Scientist: The target is TusB from Moorella, and the binder is an 87-residue minibinder.

Target: MLVLLTRSPFQRQDYRRNLQLAMTQPGSEVILIQDAVLALHKAPADYQEMVDQARVQGINFYALAADLEARGLDTKATYPGTRVIDYGEMVDLAVKHGKVL

Starting design: LLRKLEELVDAMEGGSLEELLDELPESEEVAEVRRALREVIRPGRRAVRRGPPDGMERQIRDFVRQLAEVQDSIVDLIVRRRRRRHQ

In silico complex, binder last:
């Protein structure tokens, strides 16, 4: 299952149900886009705990470089547990999960 | 990027989001989400055929954002169904 997070975890709590569902589906992956990339700078403790739990279960996290750059975040920095990707890589992930049956 | 957009639109037509909806009992709420998904896919297909009016990167970004909104709606329907089963 591919999970797309678009909102900052300070603005919305819907990451909880999305991550909980992803953790029930083997091979799930998470892409941070738009304001969700702000979580790589600062995040609520509850969000970080759930992300850590998801990573222990083998869920991969990605962040769109264009959205990091638009928000003044360094696209070349190391973000623990999260890989910075471009548009082409994001499309490849979406295609991969769109055909998972 | 046009080929990437076409690949994405092709993958989403009849893809995992529609399959999740198919696992839910039909209702007006499910039908509304199906319609919302078509309204995301239709402009994406048009952009593949005729070119995106505001540029390819914006088209891909907007398409993916709208898919995320549909996904959130589907997750909400699934979560509400689980809560009803607690009775």
């Amino acid at each position: 299952m591919l999970v797309l997070l678009t909102r900052s975890p300070f603005q919305r709590q819907d990451y909880r149900r999305n991550l909980q569902l992803a953790m029930t589906q083997p091979g799930s992956e998470v892409i941070l886009i738009q304001d969700a990339v702000l979580a790589l700078h600062k995040a609520p403790a509850d969000y970080q705990e759930m992300v850590d739990q998801a990573r222990v279960q083998g869920i991969n996290f990605y962040a769109l470089a264009a959205d990091l750059e638009a928000r003044g975040l360094d696209t070349k920095a190391t973000y623990p547990g999260t890989r910075v990707i471009d548009y082409g890589e994001m499309v490849d992930l979406a295609v991969k999960h769109g055909k998972v049956l | 990027l046009l080929r990437k957009l076409e690949e994405l639109v092709d993958a989403m037509e009849g893809g995992s989001l529609e399959e999740l909806l198919d696992e839910l009992p039909e209702s007006e709420e499910v039908a509304e989400v199906r319609r919302a998904l078509r309204e995301v896919i239709r402009p994406g297909r048009r952009a593949v055929r005729r070119g995106p009016p505001d540029g390819m990167e914006r088209q891909i970004r907007d398409f993916v954002r709208q898919l995320a909104e549909v996904q959130d709606s589907i997750v909400d329907l699934i979560v509400r169904r689980r809560r009803r089963r607690h009775q």

How does it sit?

Colleague: Binder helix 1 lies against target Val91, Ala94 and Val95, while helix 4 runs from target Tyr87 and Met90 past Leu4 to Arg17 and Asn18. These structures, like every change in binding we discuss, are computed rather than measured. Each design is compared with the template, the best so far.

Scientist: Take Lys4Asn + Glu19Gln + Glu57Phe + Ile78Met. Lys4 touches target Val91 and pairs with Asp92, Glu57 meets Tyr87, and Glu19 and Ile78 graze Leu101 and Leu21. With only these differences, would binding stay the same?

Colleague: No, it is predicted to decrease, and no reliable pose emerges. Losing the Lys4 salt bridge may contribute, but no mutation is isolated.

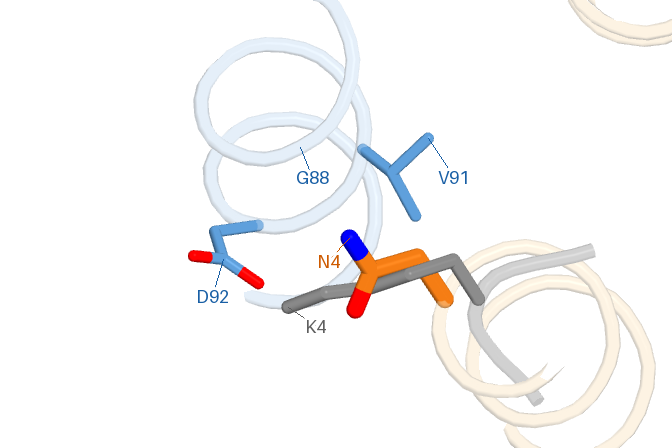
Lys4Asn near target Gly88, Val91 and Asp92, with the old side chain gray, the new one orange and target residues blue. Only one of the repeated predictions is pictured each time, with dashes for its possible hydrogen bonds; a bond that most other predictions lack is treated as absent in the text.

Scientist: In helix 4, Asp72 hydrogen-bonds to target Asn18, close to the like-charged Asp14. Does Asp72Asn make the binder less effective?

Colleague: No, about equally effective in the prediction, so the template stays. Asn72 keeps the hydrogen bond, and the charge seems to matter little in this pose.

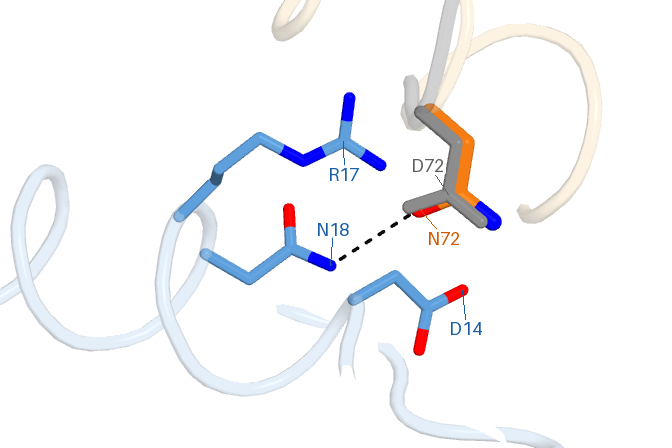
Asp72Asn near target Asp14, Arg17 and Asn18.

Scientist: Ala11 touches target Val95, and Val75 touches Arg17 and Leu21. In helix 2, Ser16 skims His97 and Gly98, while Leu17 has no lasting contact. Is Ala11Ile + Ser16Glu + Leu17Tyr + Val75Asp an improvement or a regression?

Colleague: A predicted improvement, and the new template. The pose shifts: Ile11 keeps target Val95, Glu16 meets Lys99, Tyr17 hydrogen-bonds to the Val100 backbone, and Asp75 makes only glancing contacts. Engaging the target's tail may help, though the credit is shared.

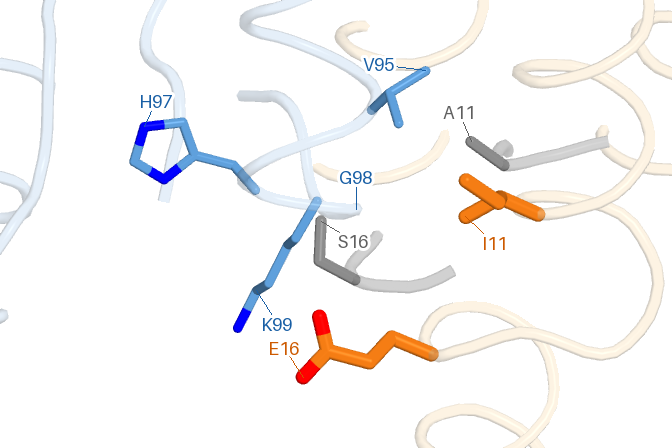
Ser16Glu and Ala11Ile near target Val95, His97, Gly98 and Lys99.

Scientist: Arg82, late in helix 4, has no stable target contact. Would Arg82Glu alone leave binding unchanged?

Colleague: No, predicted binding increases, and the mutation is carried forward. Glu82 makes no steady contact either, but the pose moves, bringing binder Ile11, Met12 and Glu16 onto target Val100 as Leu8 leaves Ala94 and Val95. The effect looks indirect, and the contacts don't reveal its cause.

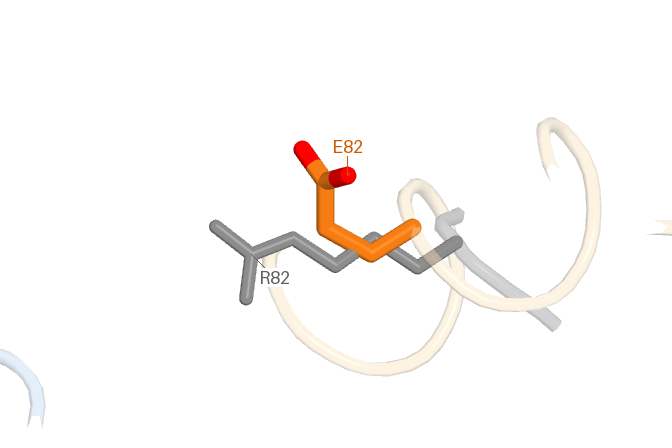
Arg82Glu, with the old binder laid onto the new pose and no target residue close enough to draw.

Scientist: Glu16 now lies along target Lys99 to Leu101, Arg61 touches Tyr87, Ala68 touches Thr6, and Asp76 pairs with Arg12. Does Glu16Gly + Arg61Glu + Ala68Ser + Asp76Trp weaken the binder?

Colleague: Yes, predicted binding is far weaker, with no dependable pose. Glycine can destabilize a helix and tryptophan cannot form a salt bridge, but the causes can't be separated.

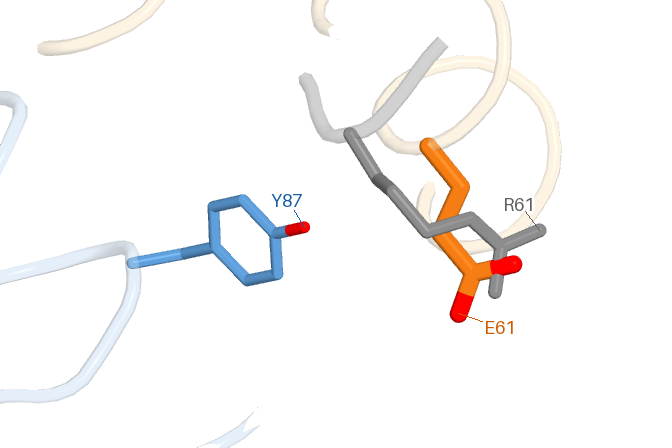
Arg61Glu near target Tyr87, with the variant laid onto the earlier pose.

Scientist: Leu20, in helix 2, rests on target Leu101. Is Leu20Pro a gain or a loss?

Colleague: A predicted loss. Pro20 holds no contact, and the pose shifts, pulling binder Ile11, Met12 and Glu16 off target Val100. Proline lacks the backbone NH a helix needs, so it probably distorts this segment.

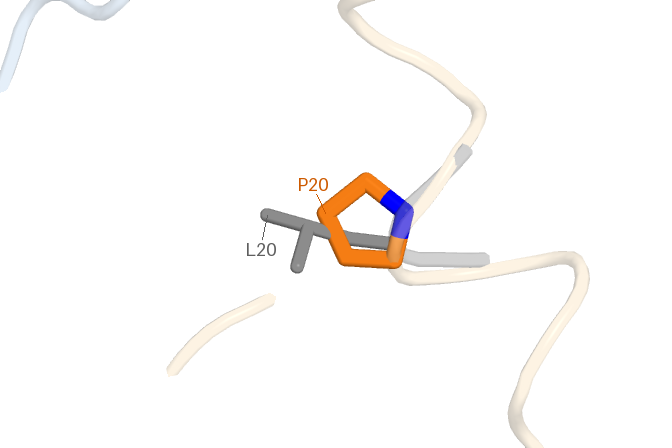
Leu20Pro, with the old binder laid onto the new pose and no target residue near enough to show.

Scientist: Ile60, in helix 4, sits against target Tyr87 and Val91. If Ile60Leu were the only difference, would binding hold steady?

Colleague: No, it is predicted to increase greatly, making this the template. Leu60 keeps both partners, while binder Val64 gains target Ile33, Gln34 and Leu64. Leucine branches farther from the backbone, which may let the helix seat better.

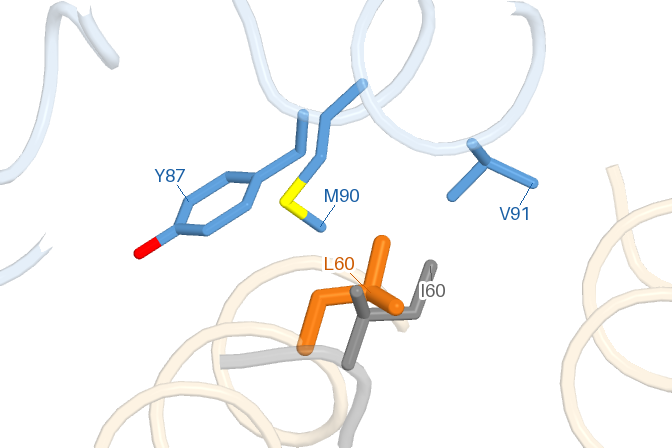
Ile60Leu near target Tyr87, Met90 and Val91.

Scientist: Ile78 leans on target Arg17. Does Ile78Glu reduce the binder's effectiveness?

Colleague: Yes, in the prediction, even though Glu78 forms a salt bridge with that arginine. An exposed ion pair may not repay the lost nonpolar packing.

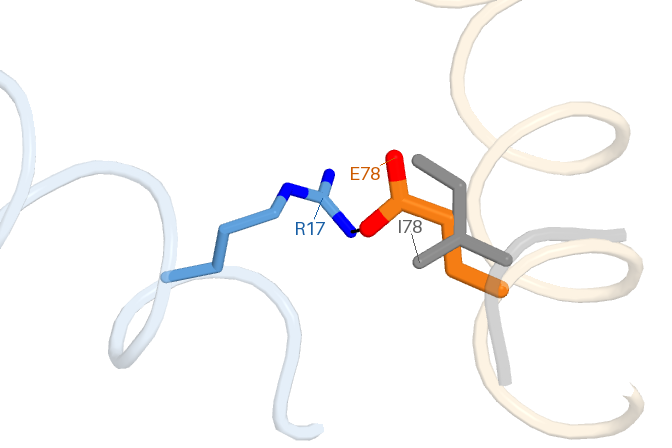
Ile78Glu beside target Arg17.

Scientist: Arg61 now brushes target Tyr87, and Val64 nestles among Ile33, Gln34, Leu64 and Met90. Gln71 hydrogen-bonds to Thr6 and the Leu4 backbone, and Asp76 pairs with Arg12. Is Arg61Lys + Val64Tyr + Gln71Ser + Asp76Asn a step forward or back?

Colleague: A large predicted step back. Lys61 and Tyr64 lie on target Tyr87, with Tyr64 retaining only Met90 of the old pocket. Ser71 loses its contacts, and Asn76 keeps just a hydrogen bond to Arg12. Tyrosine may be too big and serine too short, though neither is isolated.

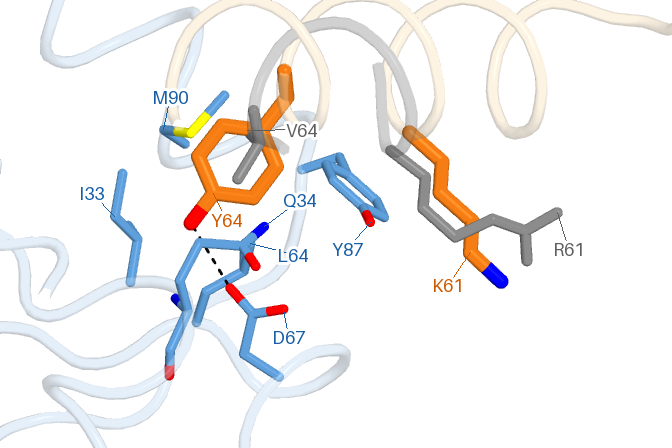
Val64Tyr and Arg61Lys near target Ile33, Gln34, Leu64, Tyr87 and Met90.

Scientist: Glu69 only grazes target Arg7. Would binding stay the same with Glu69Leu?

Colleague: Yes, predicted binding is about the same, and the template stands. Leu69 also just skims the arginine, so this position probably contributes little.

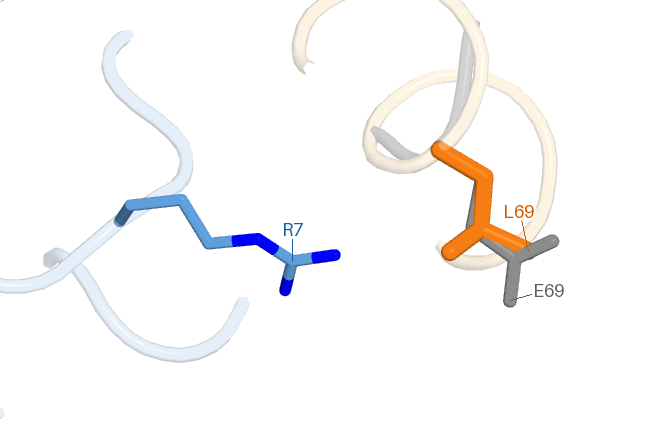
Glu69Leu beside target Arg7.

Scientist: Asp75 now forms salt bridges with target Arg12 and Arg17, but sits against Asp14. Does Asp75Lys make the binder less effective?

Colleague: Yes, far less, by prediction. Lys75 pairs with target Asp14 but gives up the arginines, and binder Val64 slips off Ile33 and Gln34. The positive charges apparently dominate this patch.

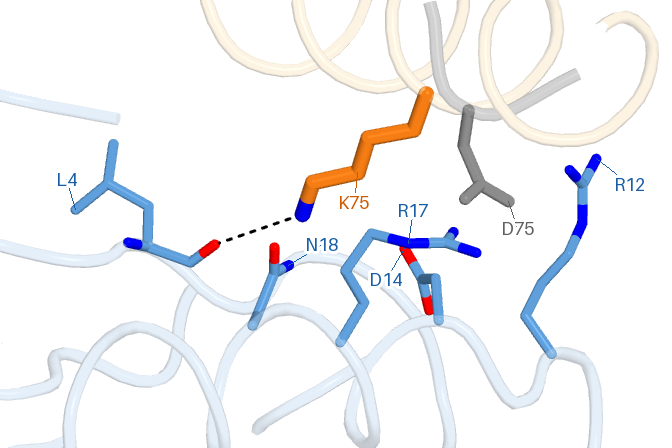
Asp75Lys near target Arg12, Asp14, Arg17 and Asn18.

Scientist: Leu60 touches target Tyr87 and Val91, Arg65 and Leu67 brush Gln34 and Leu4, and Asp72 now pairs with Arg7 and Arg12. Is Leu60Ile + Arg65Phe + Leu67Lys + Asp72Val an improvement or a regression?

Colleague: A large predicted regression, without a trustworthy pose. It undoes the favorable leucine and removes the Asp72 charge, and both may contribute.

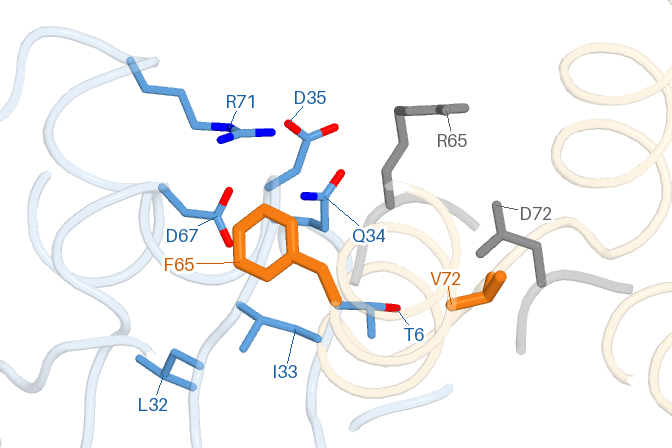
Asp72Val and Arg65Phe near target Thr6, Gln34, Asp35 and Asp67, with the variant laid onto the earlier pose.

Scientist: Ile11 covers target Val95, Gly98 and Val100, Tyr17 touches Leu101, Arg61 grazes Tyr87, and Asp72 holds its arginines. Would Ile11Val + Tyr17Met + Arg61Gln + Asp72Thr leave binding as it is?

Colleague: No, predicted binding falls sharply. Val11 loses target Val100, Met17 hardly reaches the tail, and Gln61 meets Tyr87. Thr72 hydrogen-bonds to Arg7 but makes no salt bridges. Thinner packing and lost charge pairing are both plausible causes.

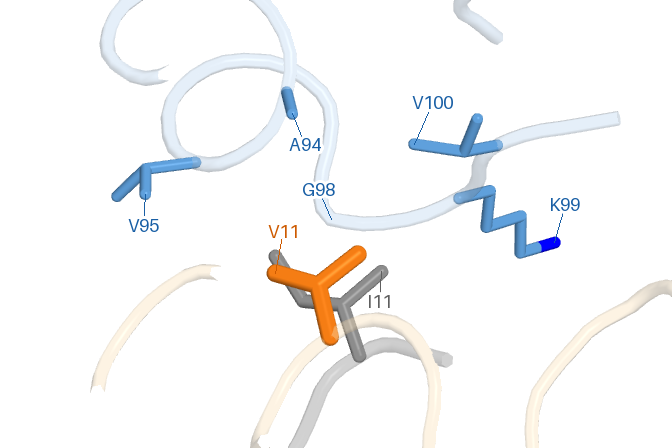
Ile11Val near target Val95, Gly98 and Val100.

Scientist: Gln71 hydrogen-bonds to target Thr6 and the Leu4 backbone. Does Gln71Lys impair the binder?

Colleague: Yes, predicted binding weakens. Lys71 keeps the Leu4 bond and adds bonds to Asn18 and the Leu101 backbone, but loses the one to Thr6. Binder Leu60 leaves target Val91, and Val64 leaves Ile33 and Gln34, so the longer side chain may unseat the helix.

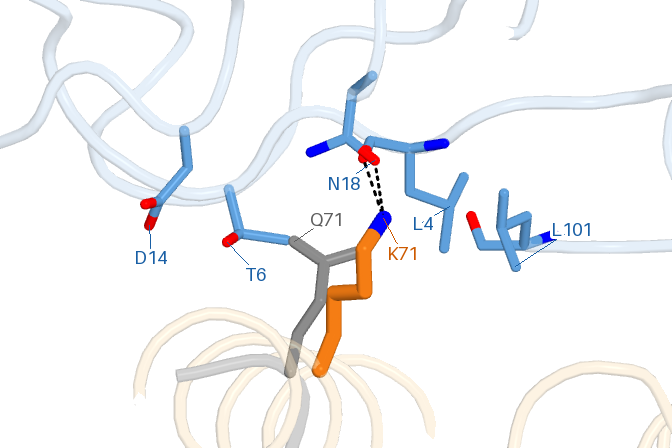
Gln71Lys near target Leu4, Thr6, Asn18 and Leu101.

Scientist: Ile11 and Leu20 lie against the target's tail, Ala68 against Thr6 and Gln34, and Asp72 against Arg7 and Arg12. Is Ile11His + Leu20Tyr + Ala68Glu + Asp72Tyr better or worse?

Colleague: Far worse in the prediction, with no convincing pose. Every replacement is bulkier, so crowding is plausible, as is the loss of the salt bridges.

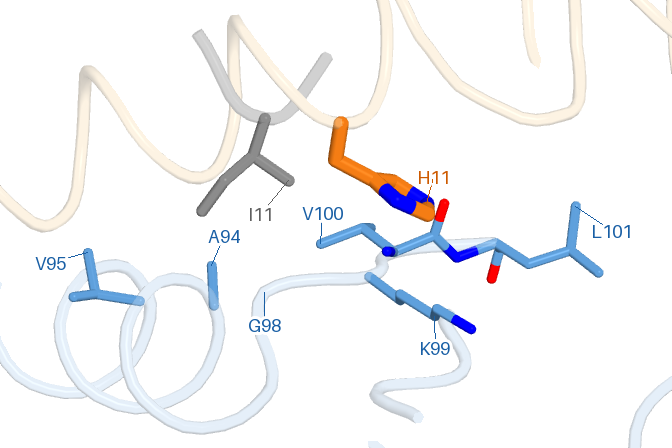
Ile11His near target Val95, Gly98 and Val100, with the variant laid onto the earlier pose.

Scientist: Leu20 still rests on target Leu101. With Leu20Arg alone, would binding remain the same?

Colleague: No, it is predicted to drop greatly. Arg20 still touches Leu101 and hydrogen-bonds to Asn18, but approaches the target's Arg17, while binder Leu60 loses Val91. Charge repulsion probably disturbs the fit.

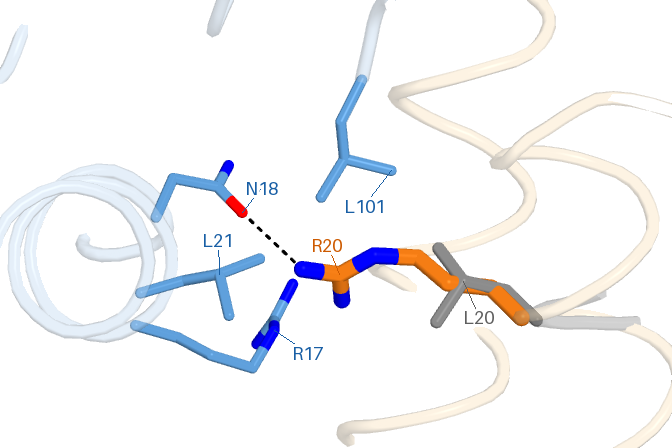
Leu20Arg near target Arg17, Asn18, Leu21 and Leu101.

Scientist: Which design comes out best?

Colleague: The one carrying Ala11Ile + Ser16Glu + Leu17Tyr + Ile60Leu + Val75Asp + Arg82Glu. It is predicted to bind far better than the start, with a confidently modelled interface.

Final design: LLRKLEELVDIMEGGEYEELLDELPESEEVAEVRRALREVIRPGRRAVRRGPPDGMERQLRDFVRQLAEVQDSIDDLIVRRERRRHQ

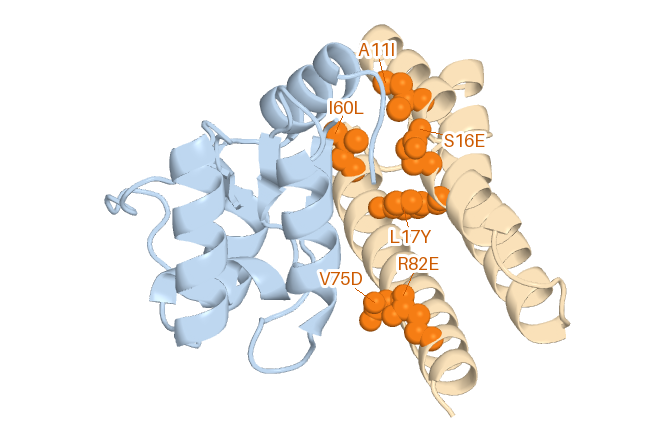
The final complex, with the target pale blue, the binder pale orange and side chains that differ from the start as orange spheres.

Scientist: So what does this target want from a binder?

Colleague: The predictions favor well-fitted nonpolar side chains: Leu60 on target Tyr87 and Val91, Val64 in the pocket by Ile33 and Met90, Leu20 on Leu101, and Ile78 against Arg17. Binder Ile11, Glu16 and Tyr17 line the target's tail, though their individual worth is unresolved.

They also favor Gln71 for hydrogen bonds to target Leu4 and Thr6, and acidic residues facing Arg7, Arg12 and Arg17. That case is clearest for binder Asp75, while Asp72 and Asp76, once in this pose, change only alongside other mutations. Glutamate is preferred at binder position 82, without direct contact.

They disfavor proline at binder position 20, positive charge at 20, 71 or 75, and probably bulk at 64 or 68. A new salt bridge or hydrogen bond is a poor trade when it costs the packing already in place.